# Recognition of an OmpR/PhoB-type domain by a nanobody

The target is an OmpR/PhoB-type domain-containing protein from Bacillales.

Target sequence: MRRHHSSQSLENKIHIGEITILPESREVIVNNDHSVLLTPKEYDVFFLLAKHPQKAFERSDLLDKVWGYDFEGDARTVDQHIKNIREKLKKSGCTFNPIKTVWGLGYQIQRNSYER

Starting nanobody, numbered sequentially along the chain: EVQLVESGGGLVQPGGSLRLSCAASGFTFSRYAMAWFRQAPGKEREFVAESIRGQSPYYGASVVGRFTMSRDDSKNTVYLQMNSLRAEDTAVYYCAAQKLFSWDDKIDYWGQGTLVTVSS

In silico complex, binder last:
């Protein structure tokens, strides 16, 4: 018997304070216990931000990278997905907002390691 | 009591330079994002620049390449170096502070502003 996801705990996990991202299974977990049910696009947005923690992404850049530059929606699609990600993380018990709005630009990950 | 006190505004000719300062007190400076906004007469407040400790600043599209923001955590002060000034940069410039990691995407504190006038 084989489990296709059995190796996910051995891969390059991303940690953002209480949040763990498991790229191989496309899972987000809070406090090593509570799975956060993100839609495929919500995961893709969050993962892209988390992979580049030093980068503030323009909303148009997120739209292009996650939806493709030929997508017919506008940047408000990104805003709605960010809102949904934040709500789901908060409901799952995360005690801090890991996504900073960068005014006039877009969004960036903010790590809990700056708590001082 | 939280205070954000801007200084350095004034009258300058097009193409000139000016440096603004904002001295902060009353909160743990390292726990806040510091930002500059501006408001021209009859216009909405517009984002100019933002600095978070340990990260490169971000700039609004209208000022990128001309303005440089810096942060001195030892003095609880941020600066805005404004070069190649244009008439459309004329505005009241506000210092702002936003607590990091808050679920609210709101500016927590605003300064009183300092007037920059760019005219020949």
């Amino acid at each position: 018997m084989r489990r296709h996801h059995s190796s996910q705990s051995l891969e390059n996990k991303i940690h953002i304070g209480e949040i763990t991202i498991l790229p191989e299974s496309r899972e987000v977990i809070v406090n090593n216990d509570h799975s956060v049910l993100l839609t495929p696009k919500e995961y893709d947005v969050f993962f892209l931000l988390a992979k580049h923690p030093q980068k503030a992404f323009e909303r148009s850049d997120l739209l292009d990278k996650v939806w493709g530059y030929d997508f017919e929606g506008d940047a408000r699609t990104v805003d709605q997905h960010i809102k949904n990600i934040r709500e789901k993380l908060k409901k799952s018990g995360c005690t801090f907002n890991p996504i900073k709005t960068v005014w006039g630009l877009g969004y960036q990950i903010q790590r809990n390691s700056y708590e001082r | 009591e939280v205070q954000l006190v801007e200084s350095g505004g004034g009258l300058v000719q097009p193409g000139g330079s000016l440096r603004l300062s904002c001295a902060a007190s009353g909160f743990t400076f390292s726990r806040y994002a510091m930002a500059w906004f501006r408001q021209a007469p009859g216009k909405e407040r517009e984002f100019v620049a933002e600095s978070i400790r340990g990260q490169s600043p971000y700039y609004g599209a209208s000022v990128v390449g001309r303005f440089t923001m810096s942060r001195d955590d030892s003095k609880n002060t941020v600066y805005l170096q404004m070069n190649s000034l244009r008439a459309e940069d004329t505005a009241v410039y506000y210092c702002a502070a936003q607590k990091l990691f808050s679920w609210d995407d709101k500016i927590d504190y605003w300064g009183q502003g300092t007037l920059v006038t760019v005219s020949s």

All structures here, and all judgments of whether a change strengthens, weakens or preserves binding, are computed rather than measured.

## 1. K106→E

Scored K106→E. Predicted verdict: neutral. Binder K106, in CDR3, only grazes target W103, and the glutamate makes no lasting contact, although binder D105 gains packing against target T101. Charge seems to matter little at this peripheral position. The starting design remains the baseline, the best design so far, from which each mutant is made.

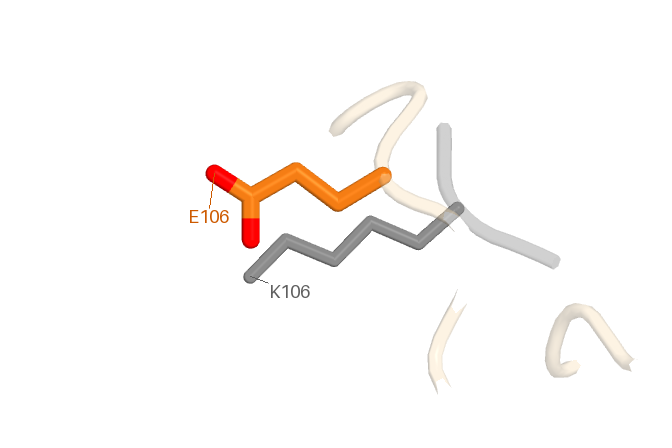
K106→E, with the old side chain gray and the new one orange; target residues, blue in close-ups, are too distant to appear here. Each close-up shows one of several predicted models, with close polar atoms joined by dashes; only those that persist from model to model count as bonds in the text.

## 2. R53→M/F101→I/D105→N

The binder bearing R53→M/F101→I/D105→N is predicted to engage the target far less tightly than the baseline does. No reliable complex emerges, so only the old contacts offer clues. Binder R53 has no stable partner, but F101 lies against target F96, Q110, R111, N112 and Y114, and binder D105 forms a salt bridge with target R86. Reshaping the first contact while neutralizing the second plausibly undermines CDR3.

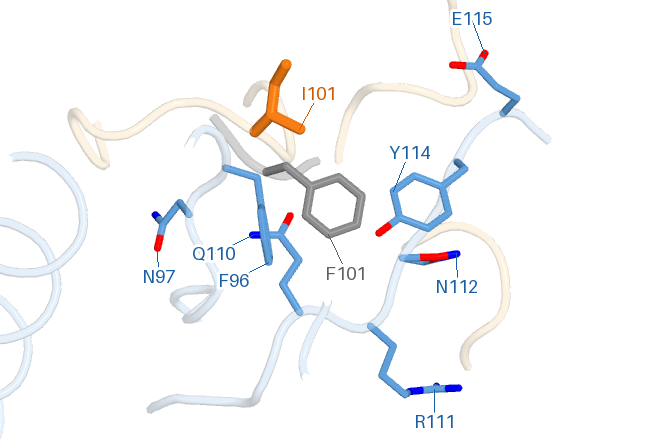
F101→I beside target F96, N97, Q110, R111, N112 and Y114.

## 3. E50→F/L100→N/F101→W

In the E50→F/L100→N/F101→W mutant, the modelled bond with the target is weaker than in the baseline. At CDR2 position 50, a salt bridge to target K100 gives way to packing against target K100, V102 and W103. In CDR3, N100 only skims the lysine that leucine rested on, and W101, despite its size, loses target R111 and Y114. Binder Q98 also loses its hydrogen bond to target W103. The missing charge pair is a likely cost, though it is not isolated.

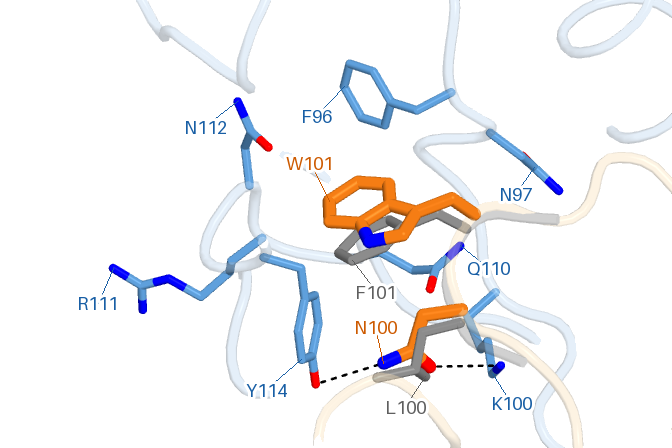
F101→W and L100→N near target F96, N97, K100, Q110 and N112.

## 4. I52→E/Y58→N/K106→E

Scored I52→E/Y58→N/K106→E. Predicted verdict: gain. In CDR2, I52 merely rests against target K100, whereas E52 forms a salt bridge, giving the lysine an acidic partner alongside binder E50. Binder N58 keeps the tyrosine's contacts with target A56 and L105, gives up V102 and adds a hydrogen bond to Q108. Framework F47 shifts from target W103 to V102, G104 and L105.

Since K106→E was neutral alone, the new polar pairings in CDR2 are the likelier source of the gain. All three changes enter the baseline.

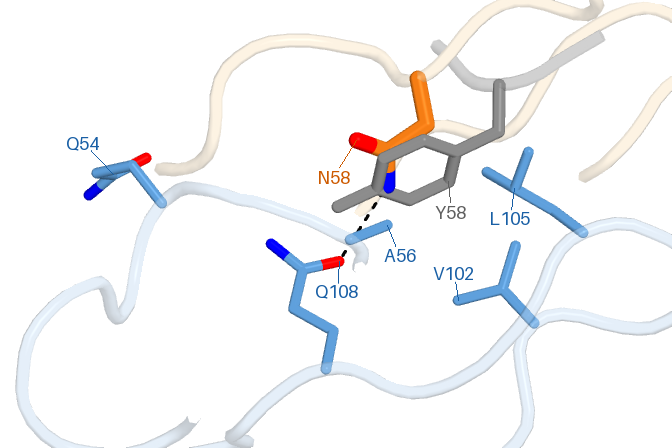
Y58→N among target Q54, A56, V102, L105 and Q108.

## 5. W103→L

The binder bearing W103→L is expected to hold the target far less tightly than the baseline does. The binder's own W103, in CDR3, nestles against target helix residues R86, L89 and K90 and loop residues C94, F96, N97 and P98. With leucine, the binder cannot be placed with confidence. This single change suggests that the broad indole ring is an anchor that a smaller aliphatic group cannot replace.

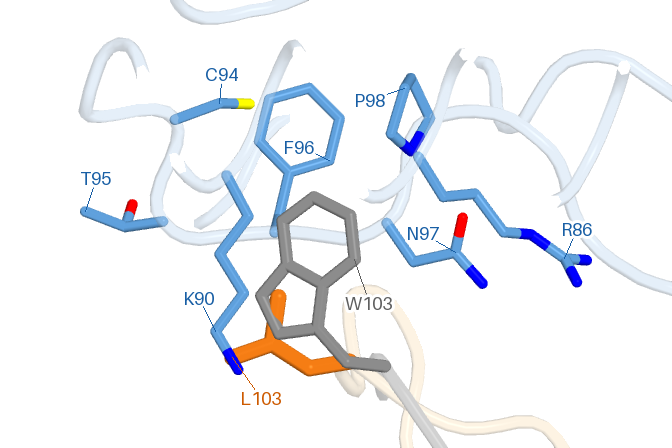
Binder W103→L with target R86, K90, C94, F96, N97 and P98.

## 6. Q55→R/Q98→E/L100→P

In the Q55→R/Q98→E/L100→P mutant, predicted binding is far weaker than in the baseline. CDR2 residue 55 moves its hydrogen bond from target Q54 to Q108. In CDR3, residue 98 trades the backbone of target T101 for target W103, and P100 loses leucine's faint contacts. Proline may also distort the loop, but the damage cannot be assigned to one change.

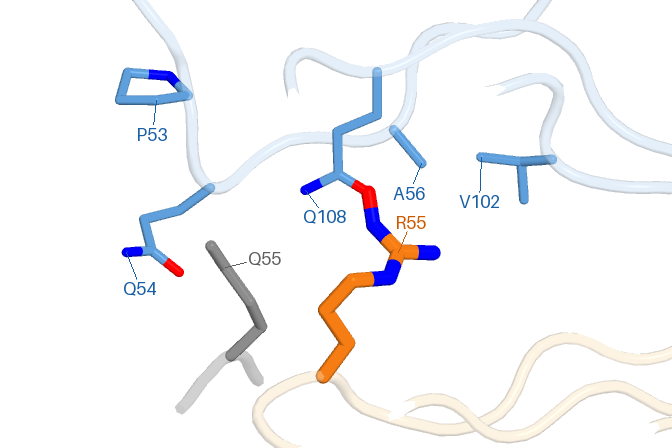
Q55→R near target P53, Q54, A56, V102 and Q108.

## 7. Q98→E

Scored Q98→E. Predicted verdict: loss. The glutamate gains a salt bridge to target K100 and a hydrogen bond to target W103, yet binder residues 98 and 105 both lose their hydrogen bonds to the backbone of target T101. Glutamine's amide can donate a hydrogen bond, which a carboxylate cannot. That backbone attachment appears to be worth more than another acid beside an already paired lysine.

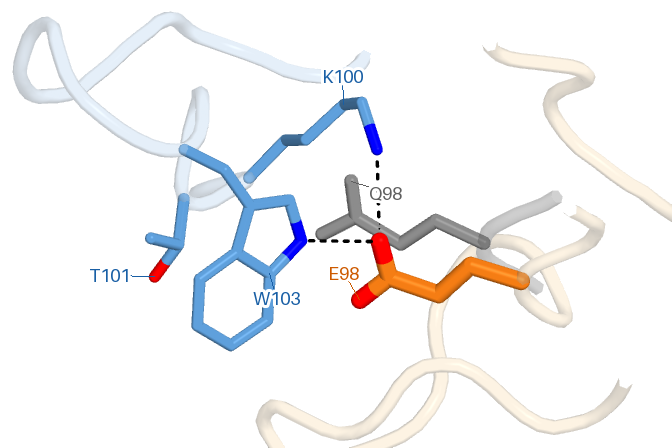
Q98→E beside target K100, T101 and W103.

## 8. Q55→R/L100→R/D105→E

The binder bearing Q55→R/L100→R/D105→E is computed to engage the target less tightly than the baseline does. Binder R55 reaches target Q108 and the I109 backbone, while binder R100 finds no stable partner. Binder E105 keeps the salt bridge to target R86 and a hydrogen bond to T101, but loses aspartate's packing and its bonds to target W103 and the T101 backbone. The longer acid may fit less well despite its matching charge.

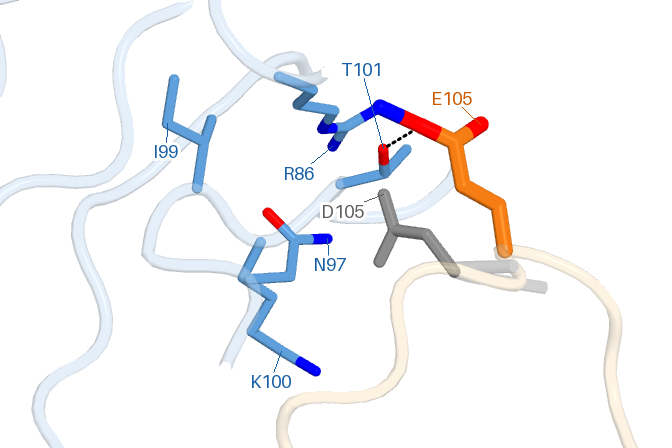
D105→E with target R86, N97, I99, K100 and T101.

## 9. D105→E/I107→F

In the D105→E/I107→F mutant, the modelled association is weaker than in the baseline. Here E105 preserves the links to target R86 and T101, but again lacks the packing on target K100 and the backbone hydrogen bond to target W103. Binder F107, also in CDR3, leans on that tryptophan as isoleucine did. In both E105 mutants, framework F47 leaves target V102, G104 and L105, suggesting that added length disturbs the wider fit.

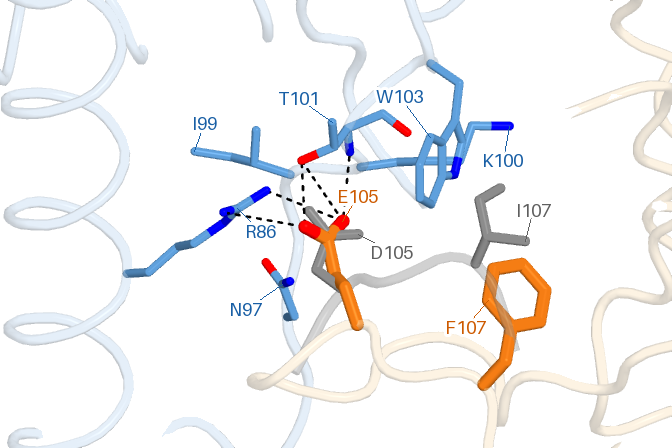
D105→E and I107→F near target R86, K100, T101 and W103.

## 10. Y59→R/Q98→S/D105→N

Scored Y59→R/Q98→S/D105→N. Predicted verdict: large loss. Binder S98, probably too short, no longer reaches the backbone of target T101. Binder N105 stays against target K100 and T101 but cannot form the salt bridge with R86. In CDR2, R59 adds only a glancing touch on target L105. Losing both CDR3 attachments together may explain the size of the drop.

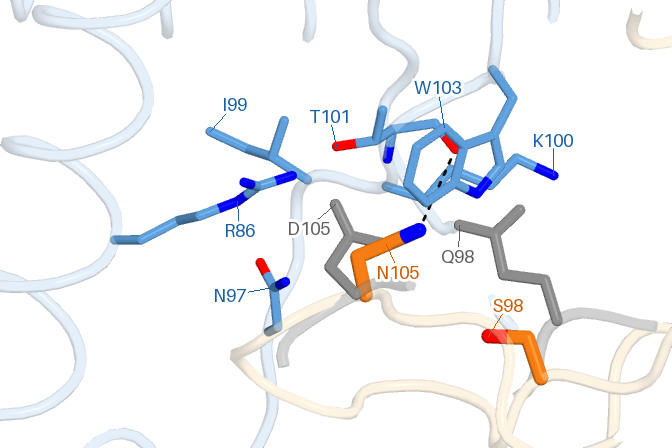
D105→N and Q98→S beside target R86, K100, T101 and W103.

## 11. Q55→L/S102→F/D105→P

The binder bearing Q55→L/S102→F/D105→P is predicted to grip the target less tightly than the baseline does. Binder L55 loses the hydrogen bond to target Q54, and binder P105 touches target R86 and T101 without any of aspartate's polar bonds. Binder residue 102 still bonds to target N97 through its main chain, so the other two changes are the likelier causes.

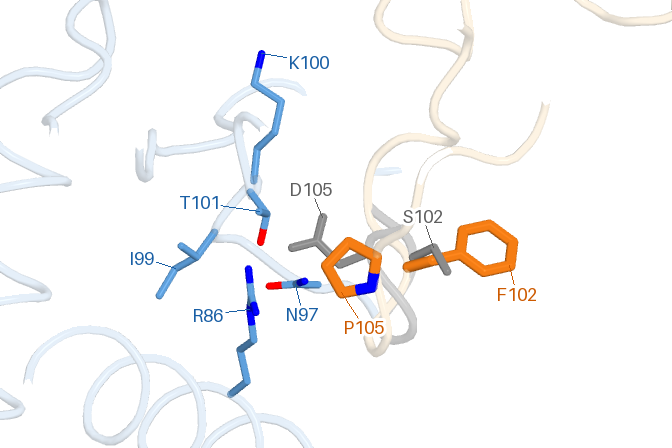
D105→P and S102→F with target R86, N97, K100 and T101.

## 12. G54→A/D105→Y

In the G54→A/D105→Y mutant, the computed bond with the target is weaker than in the baseline. CDR2 position 54 has no persistent contact in either form. Binder Y105 lies against target R86 and W103 and retains the backbone bond to the latter, but forfeits the salt bridge and all contact with target T101. Aromatic bulk seems a poor substitute for a compact acid here.

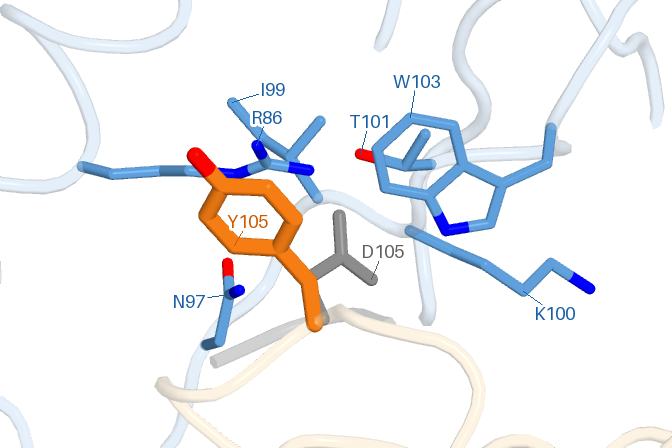
D105→Y among target R86, K100, T101 and W103.

## 13. Y59→D/F101→D/I107→H

Scored Y59→D/F101→D/I107→H. Predicted verdict: loss. Binder F101 covers target F96 and the Q110–S113 stretch, with backbone hydrogen bonds to target N97 and Q110. Aspartate keeps none of this, probably because burying its charge is costly. The binder shifts, and its E50 loses the salt bridge to target K100. Binder D59 remains without a partner and H107 still meets target W103, which points toward position 101 as the main problem.

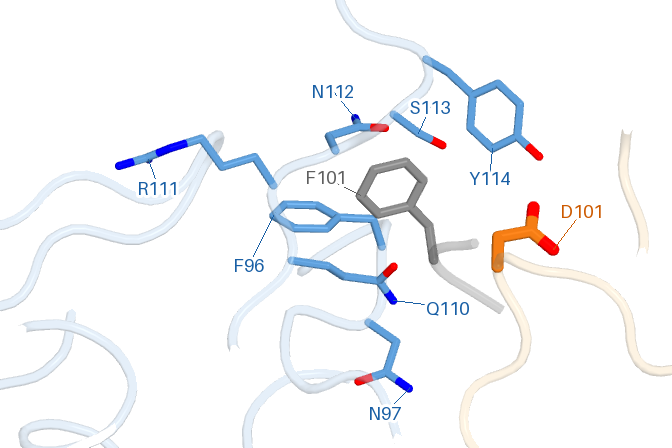
F101→D beside target F96, N97 and Q110 through Y114.

## 14. Q55→R/Q98→R

The binder bearing Q55→R/Q98→R is expected to engage the target far less tightly than the baseline does. Binder R55 bonds to the backbones of target P53 and I109, and binder R98 keeps the bond to the target T101 backbone. Both arginines, however, bring positive charge close to target K100, with R98 pressed directly against it. Their combined repulsion plausibly outweighs the hydrogen bonds.

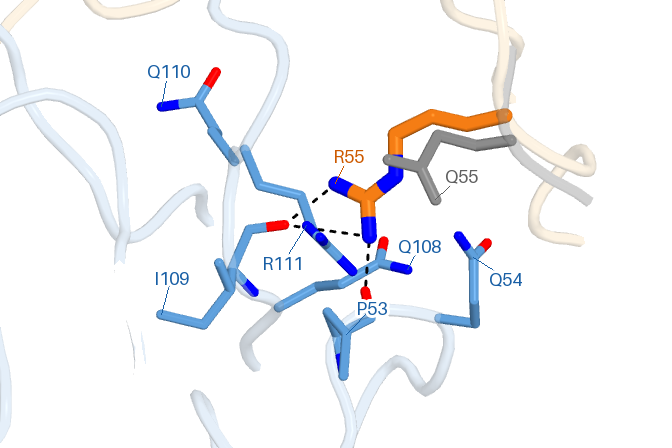
Q55→R near target P53, Q54, Q108 and I109.

## 15. F101→L

In the F101→L mutant, predicted binding is stronger than in the baseline. Leucine keeps the packing against target F96, Q110 and N112 and the backbone hydrogen bonds to N97 and Q110, while letting go of R111 and S113. No new contact explains the gain, but an aromatic ring appears unnecessary here. L101 joins the baseline.

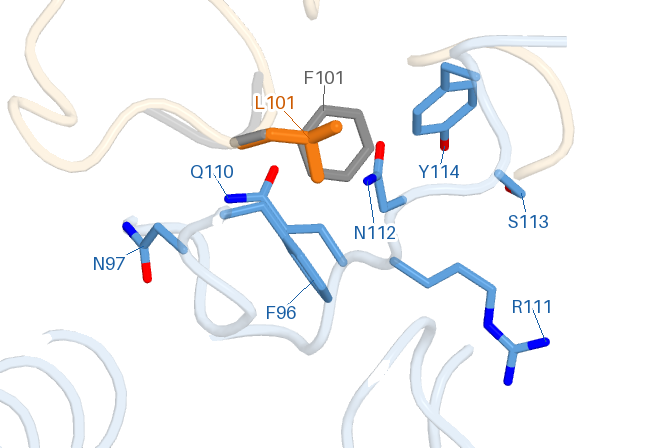
F101→L with target F96, N97 and Q110 through Y114.

## 16. L100→V/I107→Y

Scored L100→V/I107→Y. Predicted verdict: large loss. Locally, little differs: binder V100 still brushes target Q110, and binder Y107 still rests on target W103. Elsewhere, binder Q98 loses its bond to the target T101 backbone, and the packing of binder F47 and N58 rearranges. A β-branched valine or bulky tyrosine may reshape CDR3, though the contacts do not fully explain so large a drop.

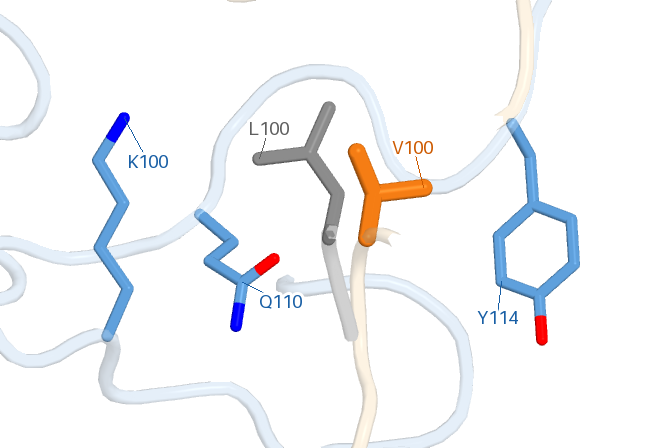
L100→V near target K100, Q110 and Y114.

## 17. Q55→R/S102→V

The binder bearing Q55→R/S102→V is modelled to engage the target more tightly than the baseline does. Binder Q55 makes only faint contacts in this baseline, whereas arginine lies along target Q108 and hydrogen-bonds to the backbones of P53 and I109. It still approaches target K100, which seems tolerable with neutral glutamine at binder position 98. Binder V102 keeps the backbone bond to target N97 and may favor the bound loop shape.

Neither change is isolated, but the earlier losses involving R55 may have owed more to its companions. Both changes enter the baseline.

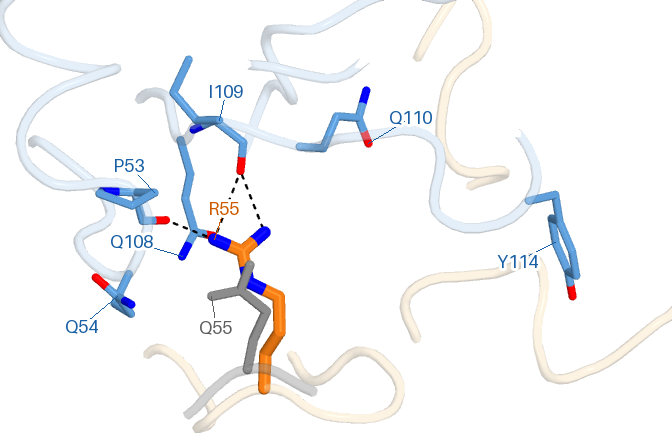
Q55→R beside target P53, Q54, Q108, I109 and Q110.

## 18. Q98→E/I107→L

In the Q98→E/I107→L mutant, the predicted bond with the target is weaker than in the baseline. Binder L107 preserves the contact with target W103, although binder D105 loses its backbone bond to that residue. As in every mutant carrying it, E98 bonds to this tryptophan and abandons the target T101 backbone, reinforcing the case for glutamine. The baseline is unchanged.

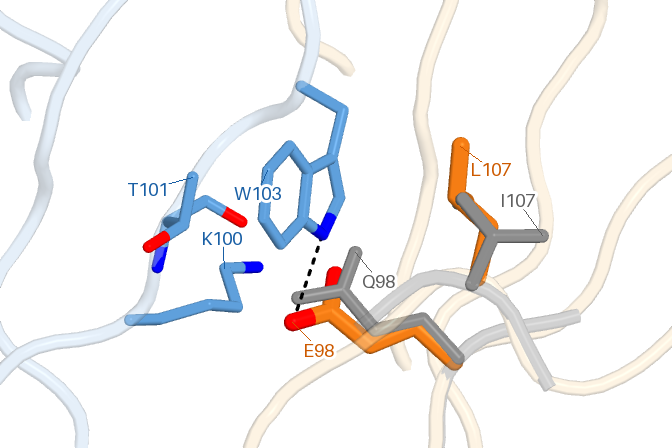
Q98→E and I107→L with target K100, T101 and W103.

## What the target wants from a binder

The best design overall carries I52→E/Q55→R/Y58→N/F101→L/S102→V/K106→E. Its interface is modelled with confidence, and it is predicted to bind far better than the starting nanobody.

Final sequence: EVQLVESGGGLVQPGGSLRLSCAASGFTFSRYAMAWFRQAPGKEREFVAESERGRSPNYGASVVGRFTMSRDDSKNTVYLQMNSLRAEDTAVYYCAAQKLLVWDDEIDYWGQGTLVTVSS

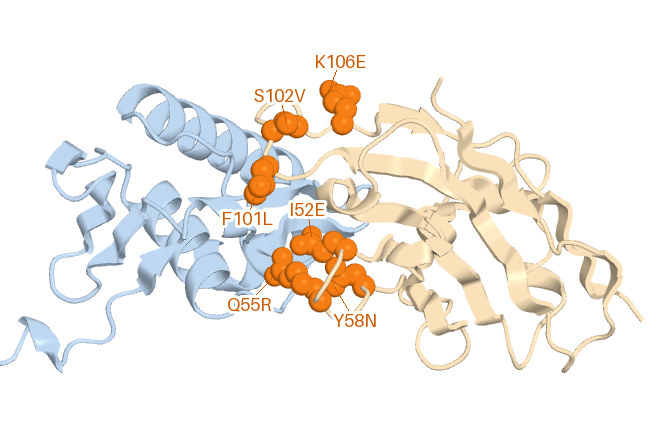
The final complex, with the target pale blue, the binder pale orange and the side chains that differ from the start as orange spheres.

The predictions favor a CDR3 built on three side chains: tryptophan at 103 against the target surface around L89 and F96, aspartate at 105 to link target R86 and T101, and glutamine at 98 to hold the target T101 backbone. Binder position 101 does best with leucine among the residues tried, while position 102 meets target N97 through its backbone.

In CDR2, they favor acids at 50 and 52 around target K100. The best design also has hydrogen-bonding side chains at 55 and 58, with arginine reaching the backbones of target P53 and I109 and asparagine reaching target Q108, although neither was tested alone. Binder F37, F47 and I107 supply a nonpolar surface for target W103.

The predictions disfavor shrinking binder W103 to leucine and making position 98 acidic. On the less direct evidence of combined changes, they also argue against arginine or serine at 98, aspartate at 101, and replacing binder E50, L100, D105 or I107. A new salt bridge or a larger side chain is not expected to help if it costs the hydrogen bonds that fasten CDR3 to the target's backbone.